# Minibinder mutations at the surface of UMP kinase

The target was a bacterial UMP kinase.

Target sequence: MVLKATKVDGVFTADPAKDPTATMYEQLTYSEVLEKELKVMDLAAFTLARDHKLPIRVFNMNKPGALRRVVMGEKEGTFNHGIIPVMDK

Starting binder sequence: SPIYDEVDGYSFFVGTDMEKAPELGVPVYIEVEELSEAEQRRLARELRPALREKARAERRSKRESLYNN

Folding the sequences together gives this model.
């Protein structure tokens, strides 16, 4: 399990400090992160996690309870994986 | 400066050198690029009770399975 601690609530479509229309991704595939050139974490670390098929969860370290919710598998931040969740619908 | 520790059978690593995390075989890795050492220490302190709760929940689920649940 790989966690990325950050100071924003997750991975956004644009920098939320500069763009009030930015929205947070609930889920992303590894491919989407690379294609969109999103800065989730250090590229070498991201590539290593992808190659080992380790899910990556991005969370705000300053949001109370966020780390606990991520560790417990509850909804929090952005979840990066190799499967596109729309296949369930 | 990376933090490596263990709680209730869960090993964890807090730092920026993820290449060492798979080599060490840790099940939980927190990537903390651009965080101060104080922030990294805080995350490690918060991670311990969270992992303890996760271990307790898994142990409870196994016990309930043995009791028809």
């Amino acid at each position: 399990m790989v966690l990325k601690a950050t100071k924003v609530d997750g991975v956004f479509t644009a920098d939320p400090a500069k763009d009030p229309t930015a929205t947070m991704y609930e889920q992303l595939t590894y491919s989407e992160v690379l294609e969109k050139e999103l800065k989730v974490m250090d590229l070498a670390a991201f590539t290593l996690a992808r190659d080992h098929k380790l899910p990556i969860r991005v969370f705000n370290m300053n949001k109370p309870g966020a780390l606990r919710r991520v560790v417990m598998g509850e909804k929090e931040g952005t979840f990066n994986h190799g499967i596109i969740p729309v296949m369930d619908k | 400066s990376p933090i490596y520790d263990e709680v209730d059978g869960y090993s964890f690593f807090v730092g920026t050198d993820m290449e060492k995390a798979p080599e060490l075989g840790v099940p939980v890795y927190i990537e903390v690029e651009e965080l101060s050492e104080a922030e990294q220490r805080r995350l490690a302190r918060e991670l311990r009770p969270a992992l303890r709760e996760k271990a307790r929940a898994e142990r409870r689920s196994k016990r309930e399975s043995l009791y028809n649940n």

All structures, and the effect of every mutation, were predicted by computer rather than measured.

## The binder's third strand and first helix

Glu31Asp versus the parent, here the starting binder: equivalent in predicted binding. The shorter acid on the third strand kept the salt bridge to target Lys4, but lost contact with target Met41 and the backbone hydrogen bonds to target Leu3 and Ala5. The mutant was set aside.

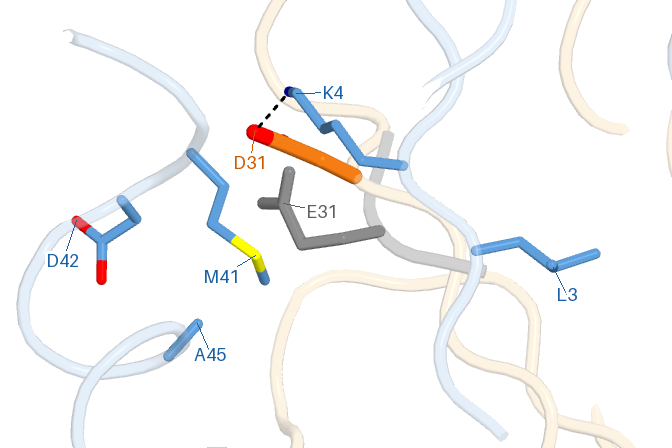
Glu31Asp, with the old side chain in gray, the new one in orange, and target Leu3, Lys4, Met41, Asp42 and Ala45 in blue. Throughout, dashed lines are the polar contacts of just the one model drawn; only those that persist from model to model count as bonds in the text.

The short version for Pro22Leu with Glu31Asp: better predicted binding, and a new parent carrying both. In the first helix, Pro22 had touched target Leu48, while leucine also reached target His52. This time Asp31 kept all of the glutamate's contacts. Since Glu31Asp alone had been neutral, the gain probably came from Leu22, which offered more nonpolar surface and a backbone better suited to a helix.

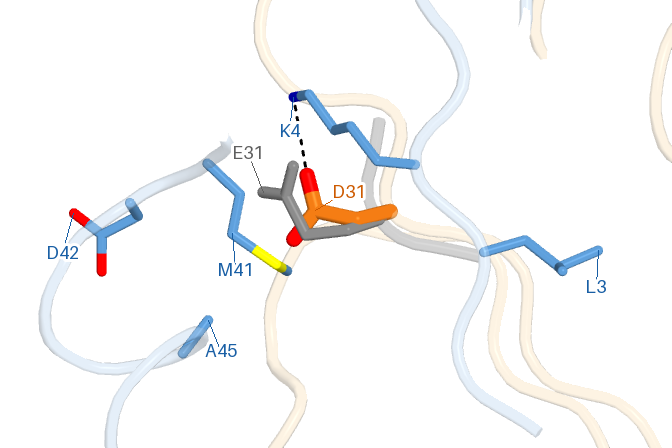
Glu31Asp beside target Leu3, Lys4, Met41, Asp42 and Ala45.

Glu19Met and Glu46Val, when placed in the parent, left predicted binding where it was. Met19 lay against target Leu48 as the glutamate had, and Val46 in the second helix firmed up a marginal contact with target Leu67. Meanwhile binder Arg42 let go of target Met61, possibly offsetting any gain. Neither mutation was kept.

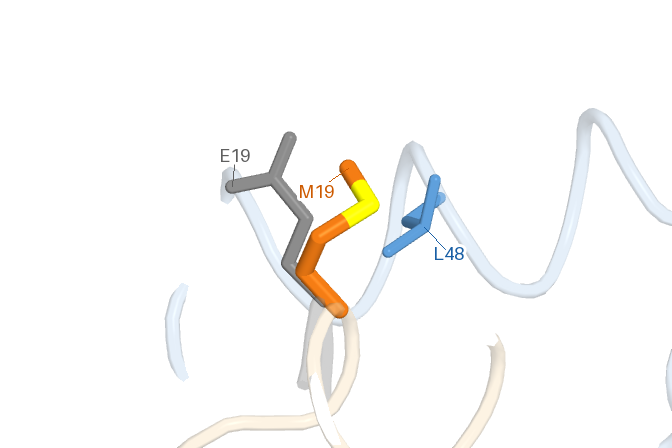
Glu19Met next to target Leu48.

Think of Pro27Ile with Ile30Glu as a predicted downgrade to binding. Ile30 had rested on target Leu3, whereas glutamate sat by target Met41, Asp42 and Ala45, bringing like charges together. Ile27 now touched Leu3, but binder residues 27 and 29 lost their backbone hydrogen bonds to target Met1. Charge repulsion and disturbed strand pairing were both plausible causes, and the pair was dropped.

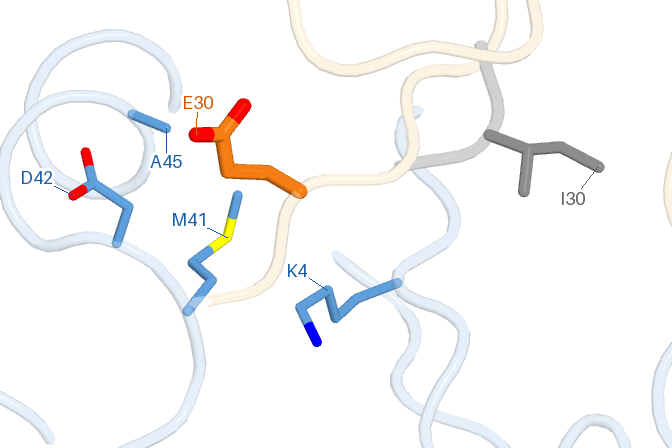
Ile30Glu, with the old binder laid onto the new pose, near target Lys4, Met41, Asp42 and Ala45.

## The helices facing target Met61, Leu48 and Val71

With Arg42Lys, predicted binding stayed put. Lysine preserved the second helix's hydrogen bond to the backbone of target Met61, but gave up arginine's packing against that residue and its hydrogen bond to target Asn62. Those extras appeared dispensable, though the parent kept its arginine.

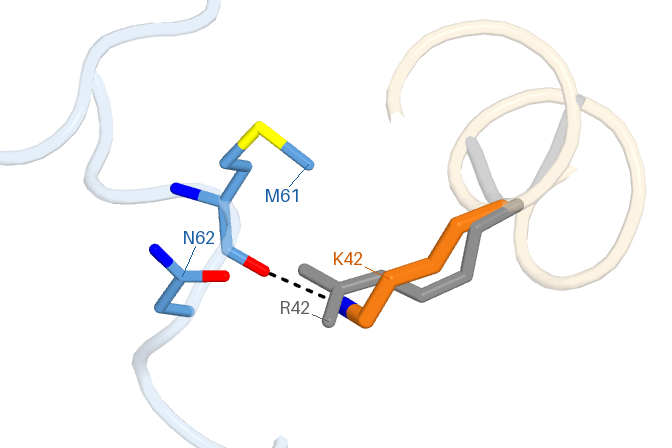
Arg42Lys with target Met61 and Asn62.

Swapping in Glu39Tyr gave a binder predicted to be weaker. Either side chain could lean on target Met61 from the second helix, but only glutamate made a salt bridge to target Lys7. An aromatic ring apparently could not make up for the missing charge pair, so Glu39 stayed.

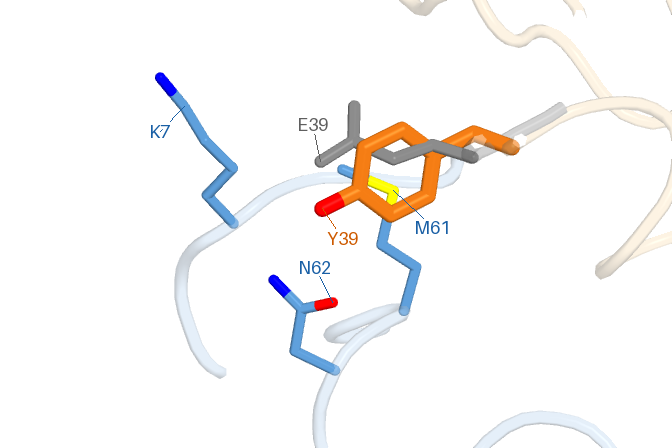
Glu39Tyr among target Lys7, Met61 and Asn62.

Glu19Leu versus the parent: equivalent in the prediction, and not adopted. Leucine met target Leu48 just as glutamate and methionine had, suggesting that a greasier side chain had little to gain at this spot on the first helix.

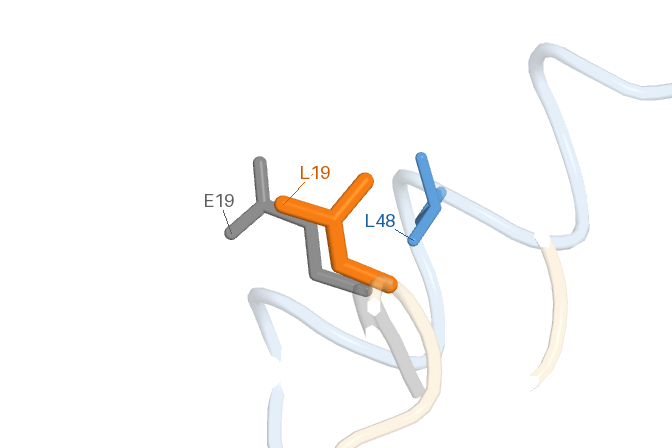
Glu19Leu alongside target Leu48.

The short version for Ala50Pro with Leu51Val: no expected change in binding. Proline took over alanine's contacts with target Arg68 and Val71, and residue 51 only grazed Val71 before and after. Binder Lys54 lost its hydrogen bond to the Val71 backbone. Proline often strains a helix, but it seemed tolerated here. The parent was retained.

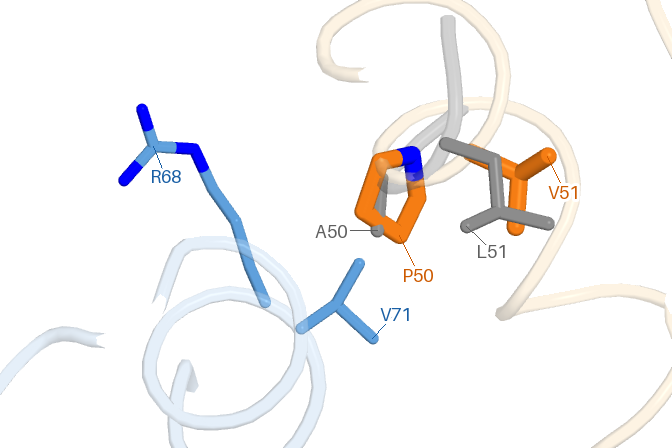
Ala50Pro and Leu51Val opposite target Arg68 and Val71.

Tyr29Asn and Leu43Phe, when placed in the parent, shifted predicted binding sharply for the worse and were discarded. Asn29 kept the backbone hydrogen bonds to target Met1 and Leu3. Leu43 had nestled among target Ala5, Phe59 and Met61, while phenylalanine traded Met61 for target Leu67, and binder Arg42 also stopped packing against Met61. The ring may have been too bulky, or asparagine may have been a poor strand former; this mutant could not separate the two.

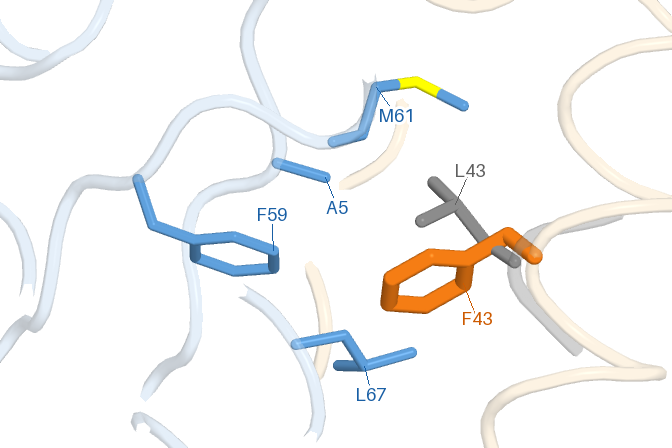
Leu43Phe amid target Ala5, Phe59, Met61 and Leu67.

Think of Ala50Ser as a neutral mutation for modelled binding. Serine sat against target Arg68 and Val71 as alanine had, so this site seemed to accept a small side chain even with a hydroxyl on it. Ala50 remained.

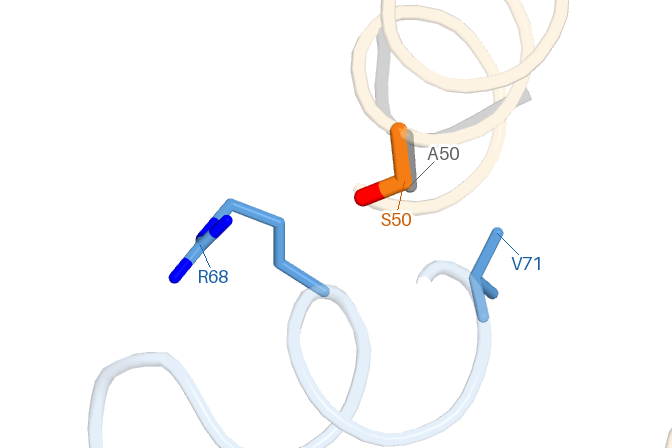
Ala50Ser facing target Arg68 and Val71.

With Met18Phe and Glu33Asp together, computed binding held steady. In the first helix, phenylalanine covered methionine's patch of target Val2, Ala45, Leu48 and Ala49 and extended to target Leu54. In the loop after the third strand, Glu33 had been near the like charge of target Asp42, whereas aspartate merely brushed target Lys4. Both changes looked helpful, so the contacts did not explain the flat result. Neither was carried forward.

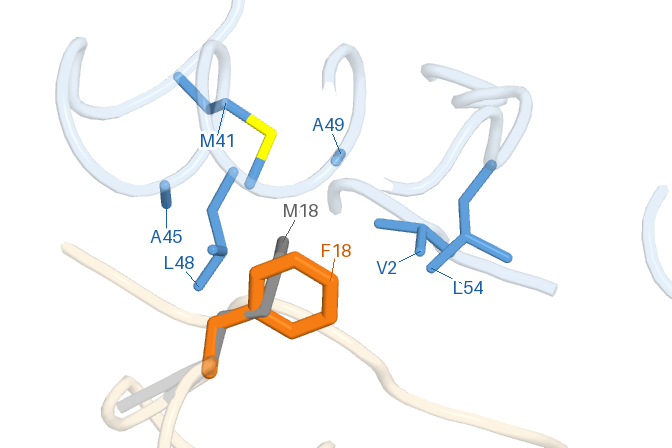
Met18Phe with target Val2, Met41, Ala45, Leu48, Ala49 and Leu54.

Swapping in Glu19Asp gave a mutant expected to bind just like the parent, which stayed in place. The shorter acid hardly reached target Leu48. Taken with the methionine and leucine mutants, this suggested that position 19 contributed little.

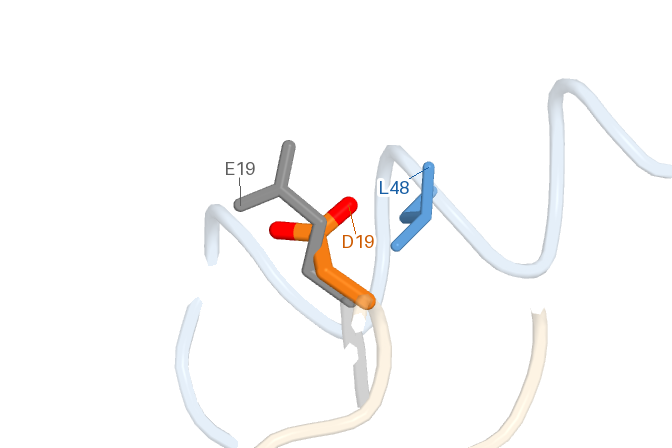
Glu19Asp near target Leu48.

## The third strand, its flanking loops and the helix contacts

Pro27Asp versus the parent: stronger predicted binding, making this the new parent. In the loop leading into the third strand, aspartate made the same backbone hydrogen bond to target Met1 as proline. Farther along, binder Leu35 gained contact with target Ala5. The local contacts did not account for the gain, though a less constrained loop may have let the strand settle better.

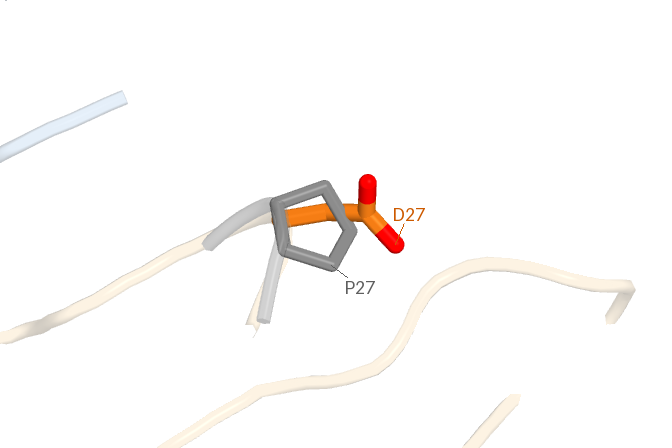
Pro27Asp, with no target residue close enough to be drawn.

The short version for Val28Tyr with Leu43Tyr: far worse predicted binding. Tyr28 kept valine's contacts with target Met1 and Leu3. Tyr43 reached target Leu67 and hydrogen-bonded to the backbone of target Met61, but left target Ala5. Along the same helix, binder Glu39 lost its salt bridge to target Lys7, and binder Arg42 and Ala50 stopped packing against target Met61 and Arg68, respectively. As with phenylalanine, a ring at 43 may have unseated the helix, although neither was tested alone. The mutant was rejected.

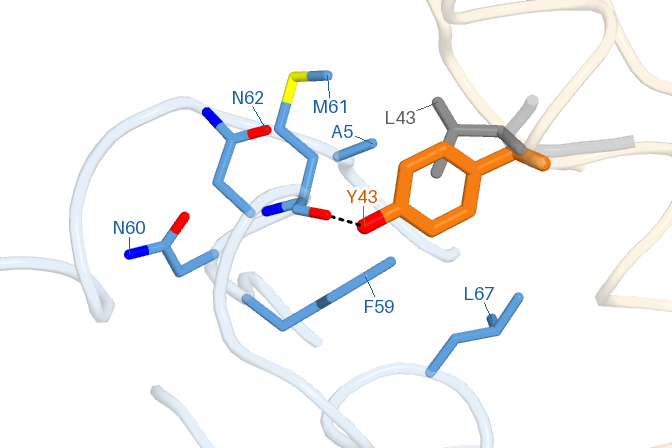
Leu43Tyr surrounded by target Ala5, Phe59, Asn60, Met61, Asn62 and Leu67.

Met18Phe and Glu34Gly, when placed in the parent, shifted predicted binding favorably, and both were carried forward. In this parent Met18 touched target Ala45, Leu48 and Ala49, and phenylalanine added target Val2. Loop residue Glu34 had only skimmed target Lys39, and glycine made no lasting contact, but neighboring binder Glu33 gained a hydrogen bond from its backbone to target Lys4. Fuller packing, a more pliable loop or both could have helped. Met18Phe had been neutral alongside Glu33Asp, so it could not take the credit alone.

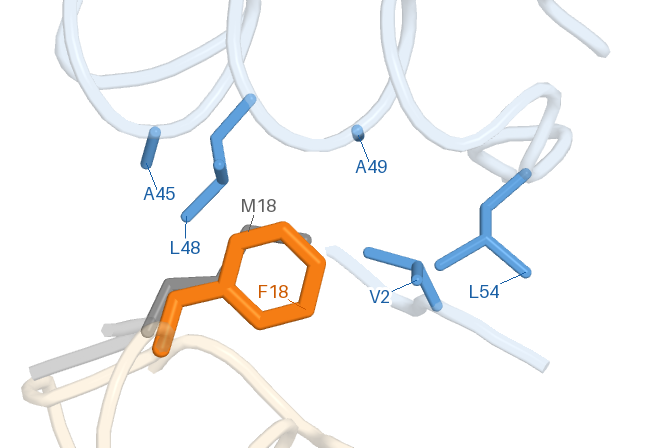
Met18Phe against target Val2, Ala45, Leu48, Ala49 and Leu54.

Think of Leu43Met with Ala57Ile as neutral for predicted binding. Unlike the aromatic rings, flexible methionine preserved leucine's full set of contacts with target Ala5, Phe59 and Met61. Later in the second helix, Ile57 rested on target Met72, which alanine had scarcely reached. The pair was not kept.

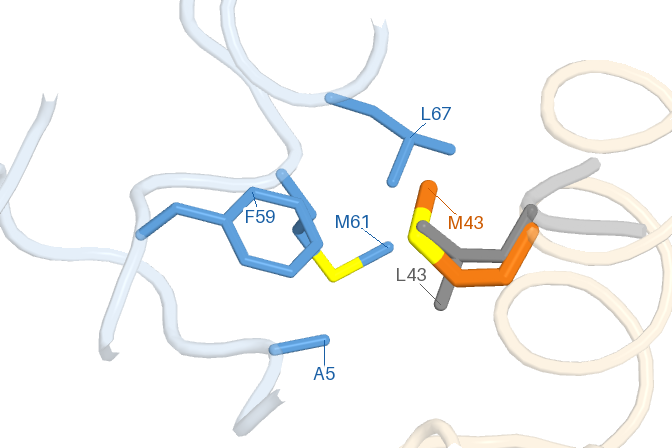
Leu43Met among target Ala5, Phe59, Met61 and Leu67.

When Arg42Lys was tried in this newer parent, predicted binding again stayed put. Lysine held on to the backbone of target Met61 while losing the packing there and the hydrogen bond to target Asn62. Either long, basic side chain seemed adequate, and Arg42 remained.

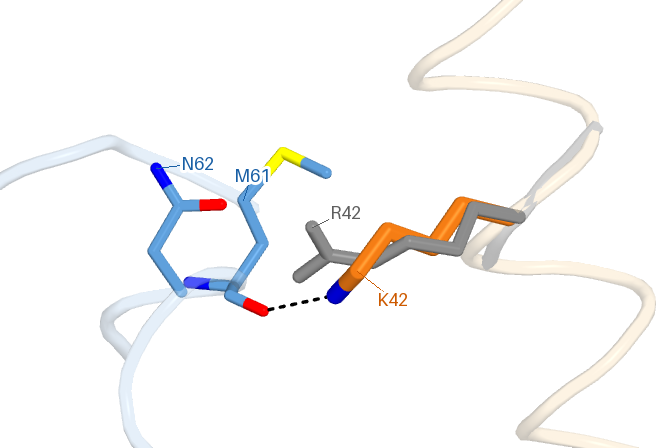
Arg42Lys beside target Met61 and Asn62.

Swapping in Tyr29Val and Lys54Leu left the binder weaker in the prediction, so both were dropped. Val29 maintained the backbone pairing with target Met1 and Leu3. Leu54 touched target Val71 and Met72 but could not make lysine's hydrogen bond to the Val71 backbone, and binder Leu22 came off target Leu48. That hydrogen bond had vanished without penalty in the Ala50Pro and Leu51Val mutant, so its loss alone seemed an insufficient explanation. Removing Tyr29 may also have mattered.

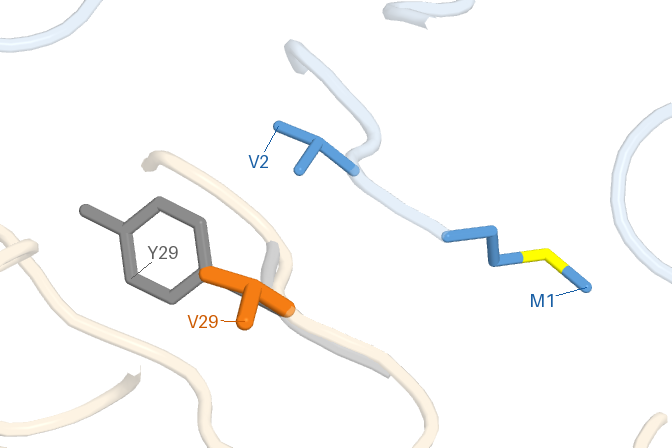
Tyr29Val by target Met1 and Val2.

Asp31Asn versus the parent: equivalent in computed binding. Asparagine kept the backbone pairing with target Leu3 and Ala5 and replaced the salt bridge to target Lys4 with hydrogen bonds to Lys4 and target Asp42. Binder Glu33 also moved close to the like charge of Asp42. A neutral polar group apparently served about as well as an acid at 31, and Asp31 was retained.

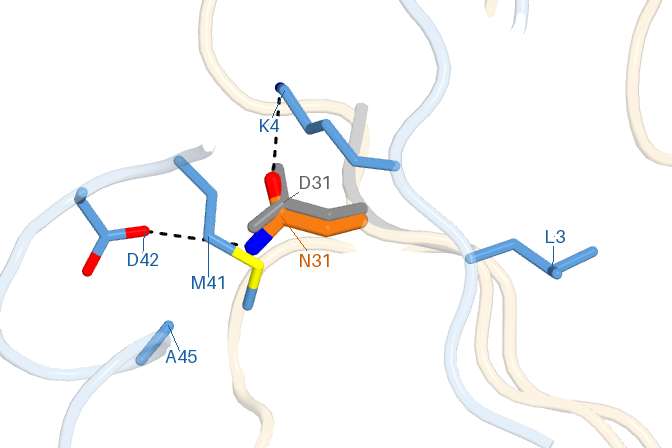
Asp31Asn with target Leu3, Lys4, Met41, Asp42 and Ala45.

## The whole interface

The best design carried Met18Phe, Pro22Leu, Pro27Asp, Glu31Asp and Glu34Gly. It was predicted to bind far better than the starting binder, with a confidently modelled interface.

Final binder sequence: SPIYDEVDGYSFFVGTDFEKALELGVDVYIDVEGLSEAEQRRLARELRPALREKARAERRSKRESLYNN

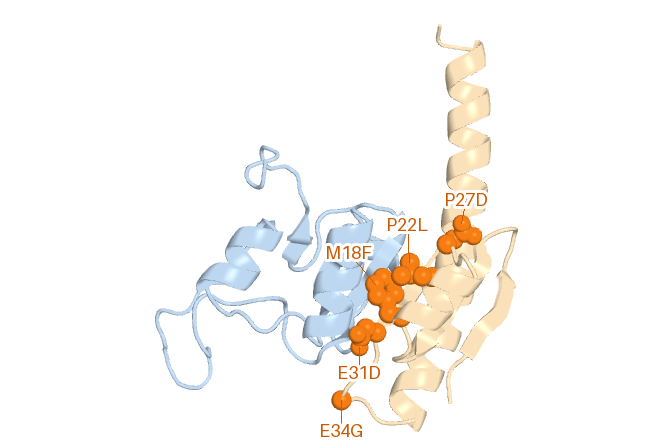
The final complex, with the target in pale blue, the binder in pale orange and the side chains that differ from the start as orange spheres.

The predictions favored a binder that paired its backbone at positions 27, 29 and 31 with target Met1, Leu3 and Ala5. Aspartate beat proline at 27, and position 31 accepted glutamate, aspartate or asparagine opposite target Lys4. On the first helix, the favored design set sizeable hydrophobic side chains, Phe18 and Leu22, around target Leu48, although Phe18 improved the prediction only in the mutant that also had Gly34. On the second helix, the predictions favored an acid at 39 for target Lys7 and leucine or methionine at 43 for the pocket of target Ala5, Phe59 and Met61. Position 42 took arginine or lysine, position 50 took several small residues, and position 19 was indifferent to everything tried.

The clearest thing to avoid was trading Glu39's salt bridge for an aromatic ring. The predictions also disfavored mutants with a ring at 43, an acid at 30 near target Asp42, or a replacement for Tyr29, though each of those warnings came from paired mutations and was less certain.